Redesigning a minibinder against a STAS/SEC14 domain protein

The target is a STAS/SEC14 domain-containing protein from Chloroflexota.

Target sequence: MPVRVTWYEPDQIILYKLSDPLTLSDLEAGAVEVWALAAGVSGIVDMIFDYRAVTEFPRGMLPLMRDGSFTLPTLERVALVGNEPLVEMMFATITQSTYRPDPTVHTSVEEAADFLRRMAREDSTRE

Starting binder, a 64-residue minibinder: FNRRRFRDEIEELKENLPESQRELLKEIIEALKEFIKKNEDDPEIAEEYEEFIEILEEILEEND

None of these binders has been made or tested, so every structure and binding effect described here is a computed prediction.

Round 1 changes the binder's I to M at position 28, and the result is predicted to bind much worse. I28, on the second helix, sits against the target's L62, M89 and M90. Methionine keeps all three and reaches L86 too, but nearby binder residues L24, E27 and A31 each lose a contact. This hydrophobic patch seems to care about shape, and a longer, more flexible chain may nudge the helix out of place. The starting design remains the incumbent, the version to beat.

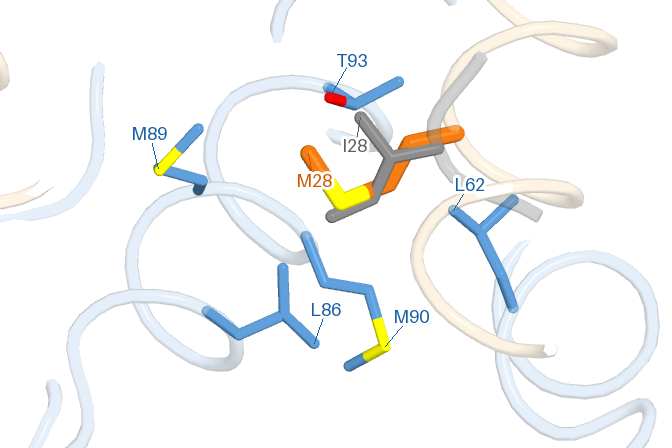
I to M at position 28 beside the target's L62, M89 and M90, with the old side chain gray, the new one orange and target residues blue. The close-ups each come from a single predicted structure, whose polar contacts are dashed; the text counts only contacts that most of the models share.

Round 2 makes three changes: R to L at position 5, L to A at 13 and I to Y at 28. Together they are predicted to be very harmful, and the binder can no longer be placed reliably on the target. R5 had formed a salt bridge with the target's D102, which leucine cannot do, and L13 had rested on the target's L86. Tyrosine may also crowd the patch around I28, but the blame cannot be divided. All three are dropped.

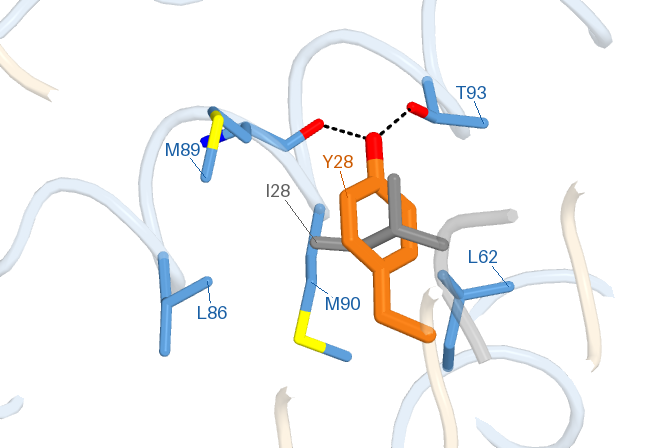
I to Y at position 28, with the target's L62, L86, M89 and M90.

Round 3 tries E to W at position 27. It is expected to give a far weaker binder, again with no trustworthy placement. E27 hydrogen-bonds to the backbone of the target's G60, M61 and L62. A carboxylate is well suited to accepting bonds from backbone amides, whereas tryptophan brings a large ring that probably fits poorly there. Glutamate stays.

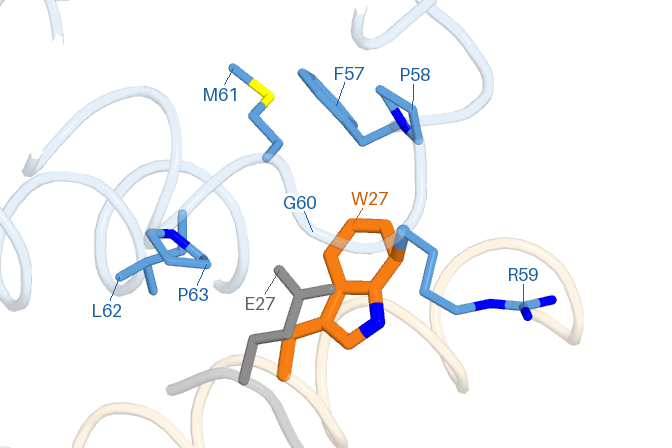
E to W at position 27, next to the target's G60, M61 and L62.

In round 4, I to R at position 55 is predicted to be helpful. Neither residue makes lasting contact with the target from this spot on the third helix, and elsewhere the binder's R5 loses its salt bridge to the target's D102. The contacts do not explain the gain. This variant becomes the incumbent.

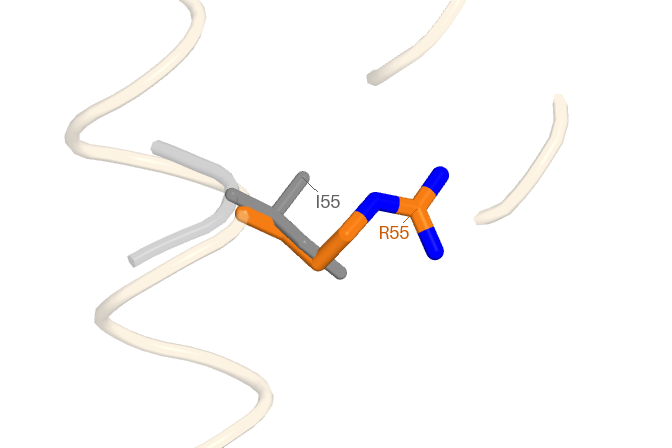
I to R at position 55, with no target residue near enough to draw.

Round 5 combines L to K at position 13, Q to L at 21 and L to Y at 56, and is predicted to destabilize the complex. Leucine at 21 adds contact with the target's F57 but cannot keep glutamine's hydrogen bond to E84. Position 13 loses its faint touch on the target's L86, and position 56 loses its contact with M89. Any of these losses could matter, and the incumbent stands.

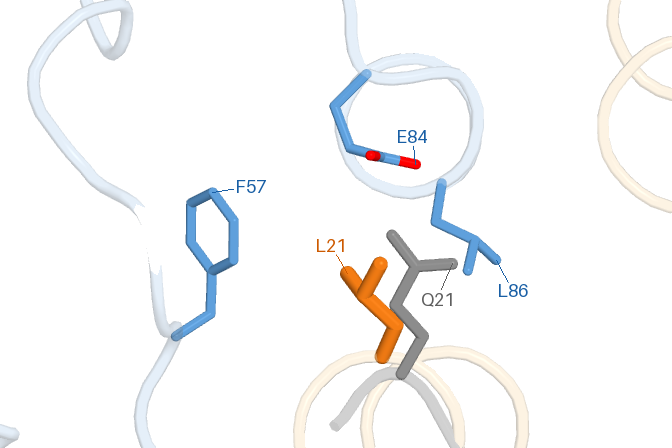
Q to L at position 21, among the target's F57, E84 and L86.

Round 6 brings F to W at position 1, R to Y at 5 and E to R at 27. The variant is predicted to bind far worse, and its position on the target is uncertain. In the incumbent, F1 lies against the target's A92, T93 and Q96, while R5 hydrogen-bonds to the backbone of P103. Larger rings might disturb that end, and arginine at 27 puts a long hydrogen-bond donor where an acceptor had been. None is kept.

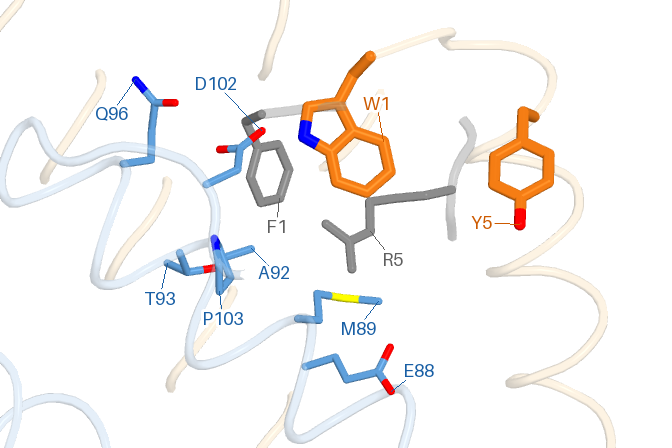
F to W at position 1 and R to Y at 5, overlaid on the earlier design's pose near the target's A92, Q96, D102 and P103.

Round 7 changes F to M at position 1, N to D at 2 and E to L at 9, a set predicted to stabilize the complex. E9 had touched the target's P85 and, in the starting design, sat close to the like-charged E88. Leucine removes that charge and lies across P85, E88 and M89. M1 retains contact with the target's A92 and Q96, and D2 makes a backbone hydrogen bond to D102. Position 9 offers an appealing explanation, though no variant isolates it. All three go into the new incumbent.

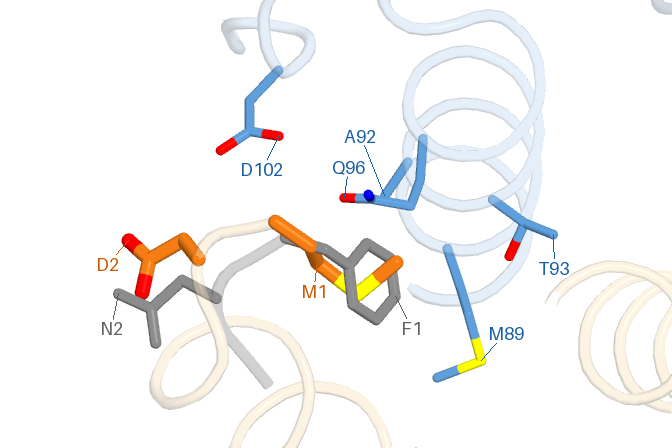
F to M at position 1 and N to D at 2, near the target's A92, Q96 and D102.

Round 8 swaps L to Y at position 13, I to S at 28 and Y to Q at 49. The combination is predicted to be very harmful and yields no dependable bound structure. The binder's L13 and I28 had both covered the target's L86 and M89, and Y49 had hydrogen-bonded to Q96. A small polar serine would plausibly leave the hydrophobic patch underfilled, although the other changes may contribute. The incumbent is unchanged.

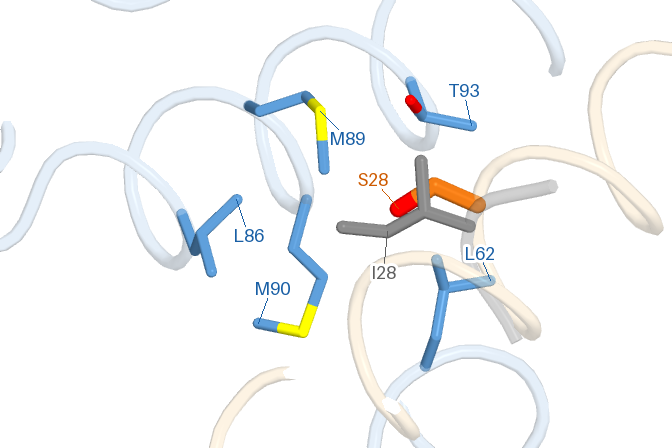
I to S at position 28, facing the target's L62, L86, M89 and M90.

Round 9 tries M to Q at position 1, F to Q at 6 and L to N at 9, and a much weaker binder is expected. Both glutamines fall out of steady contact, giving up the hold that M1 and F6 had on the target's M89, A92 and Q96. N9 hydrogen-bonds to the target's E88 but lets go of M89. One new polar bond apparently cannot pay for so much lost nonpolar contact, and the changes are discarded.

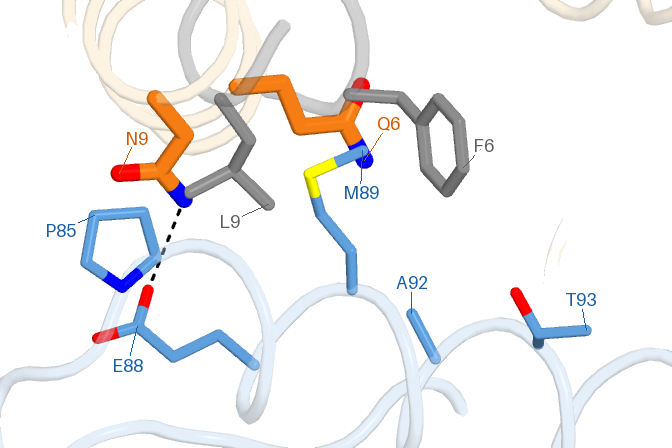
L to N at position 9 and F to Q at 6, along the target's P85, E88, M89 and A92.

Round 10 changes M to V at position 1, S to F at 20 and Q to N at 21. This is predicted to bind worse. Valine touches the target's Q96 and D102 but no longer A92, and the shorter asparagine loses the hydrogen bond to E84. F20 adds contact with the target's T55. The two shortened side chains may simply lack reach, and the incumbent holds.

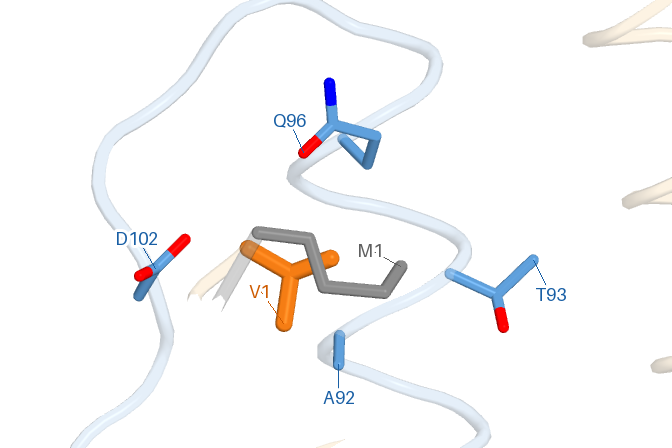
M to V at position 1, with the target's A92, Q96 and D102.

In round 11, E to Y at position 23, E to D at 27 and Y to L at 49 are together predicted to be harmless, with no clear gain. D27 still touches the target's L62 but loses all the backbone hydrogen bonds, and L49 leaves Q96. Meanwhile Y23 settles against the target's F57 and R59 and hydrogen-bonds to the F57 backbone. Gains and losses may cancel, but either way E27's bonds are not indispensable in this combination. The incumbent is retained.

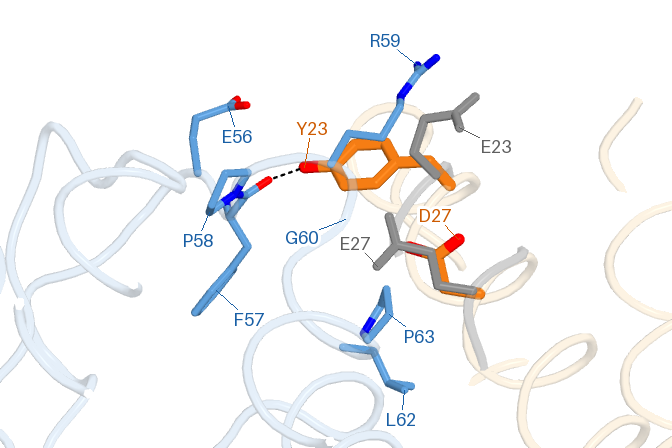
E to D at position 27 and E to Y at 23, beside the target's F57, R59, G60 and L62.

Round 12 changes only F to W at position 6, and is predicted to bind about equally well. Tryptophan keeps contact with the target's M89 but loses A92, while the binder's M1 shifts its backbone hydrogen bond from the target's Q96 to D102. The site seems to tolerate a larger ring without rewarding it, so phenylalanine stays.

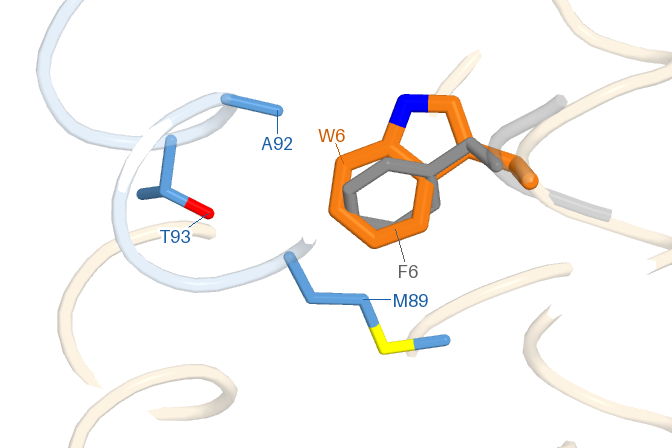
F to W at position 6, by the target's M89, A92 and T93.

Round 13 returns to E to W at position 27, now in the current incumbent. It is predicted to destabilize the complex severely. This time the binder can be placed, and the ring lies against the target's G60, L62 and P63 with none of glutamate's hydrogen bonds. Since aspartate also lost those bonds in a tolerated variant, bulk may be part of the problem. The change is dropped.

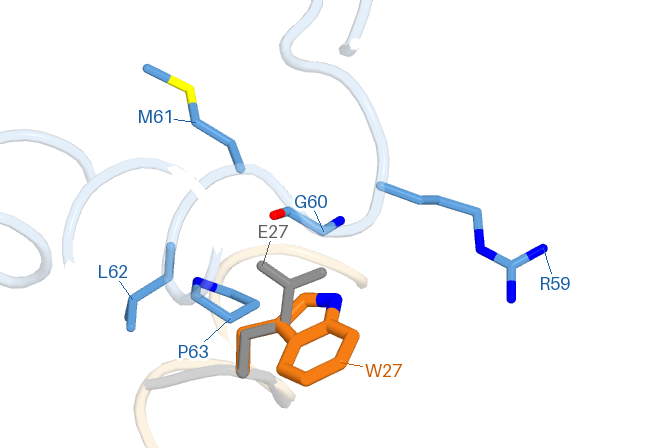
E to W at position 27, against the target's G60, L62 and P63.

Round 14 makes L to I at position 9, I to A at 10 and E to T at 27, which is expected to give a weaker binder. I9 keeps leucine's three target partners, and A10 gives up only a marginal touch on the target's M89. T27 contacts just the target's L62, without the backbone hydrogen bonds. That resembles D27 without Y23 to compensate, a possible cause, though contacts also shift at the binder's N-terminus. Nothing carries forward.

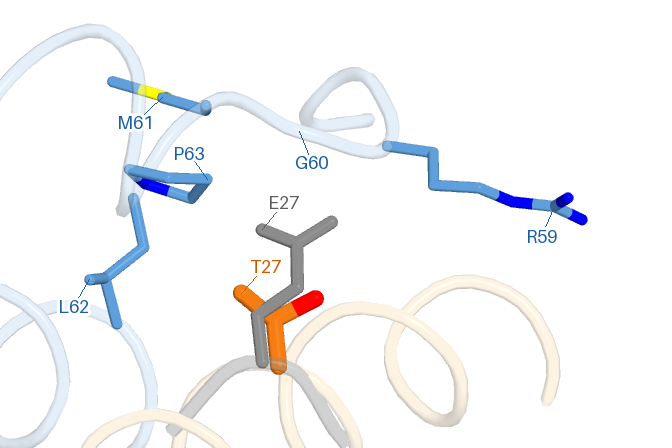
E to T at position 27, near the target's G60, M61 and L62.

Round 15 pairs M to F at position 1 with L to I at 24 and L to Q at 25. The variant is predicted to bind much worse. F1 still meets the target's A92 and Q96 but lacks the backbone hydrogen bond, and I24 keeps L86 and M90. Q25 only grazes the target's L86, and the binder's Q21 loses its bond to E84. Putting a polar group where leucine covered L86 is a plausible cost, but these modest differences do not fully explain so large a drop. The incumbent stays.

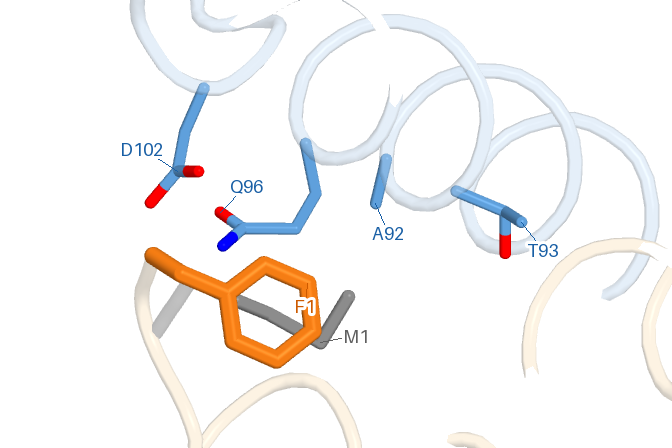
M to F at position 1, with the target's A92, T93 and Q96.

Round 16 changes Q to K at position 21, F to L at 35 and E to P at 40, and is predicted to bind better. Lysine forms a salt bridge with the target's E84 while its carbon chain lies along F57 and L86. L35 trades the target's Y99 for T93, keeping Q96 and S97, and the binder's M1, F6 and A31 also reach T93. P40, in a loop, makes no lasting target contact. Some contacts disappear, including the binder's E34 salt bridge to the target's R66. The new charge pair and the closer fit around T93 are both plausible contributors, and all three changes are kept.

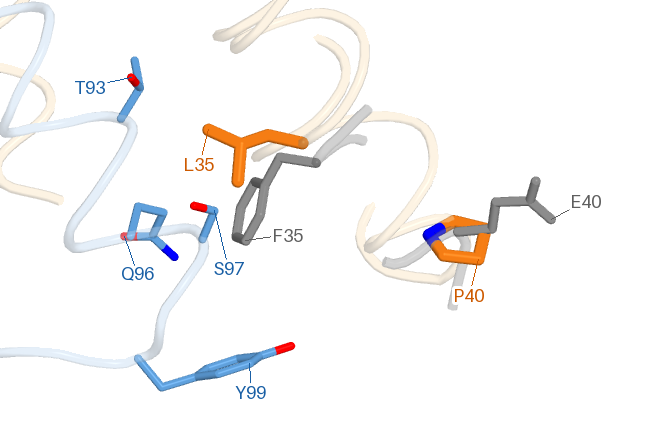
F to L at position 35 and E to P at 40, with the target's T93, Q96, S97 and Y99.

That variant is the best overall. It carries the changes from rounds 4, 7 and 16, has a confidently modelled interface, and is predicted to bind far better than the starting design.

Final binder: MDRRRFRDLIEELKENLPESKRELLKEIIEALKELIKKNPDDPEIAEEYEEFIERLEEILEEND

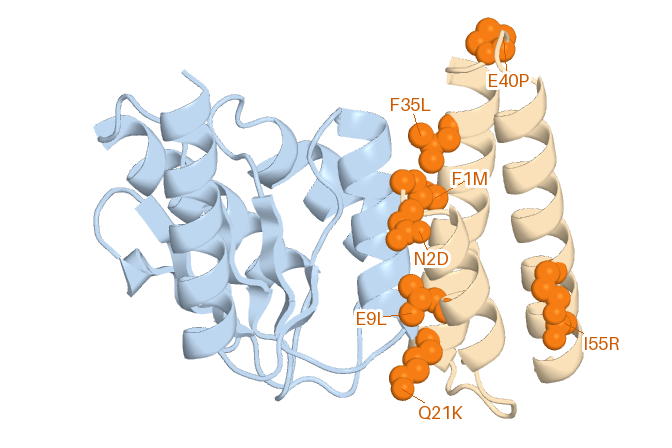
The final complex, with the target pale blue, the binder pale orange and side chains that differ from the start as orange spheres.

The predictions favor a binder that covers the target's helical stretch from P85 to S97 with nonpolar side chains. Binder residues L9, L13, L24, L25, I28 and L56 gather around the target's L86, M89 and M90, while M1, F6, A31, L32 and L35 surround A92, T93 and Q96. Position 28 appears to want isoleucine, since every variant replacing it fares far worse, though only methionine is tried alone. Position 6 accepts either phenylalanine or tryptophan.

At the edges, the predictions favor polar groups matched to their partners: a lysine at 21 that reaches the target's E84, and a glutamate at 27 that meets the backbone of G60 to L62. They argue against tryptophan at 27 and, on the less direct evidence of combined changes, against arginine there, an acid at 9 beside the target's E88, and polar replacements for the nonpolar residues at 1, 6, 9, 25 and 28.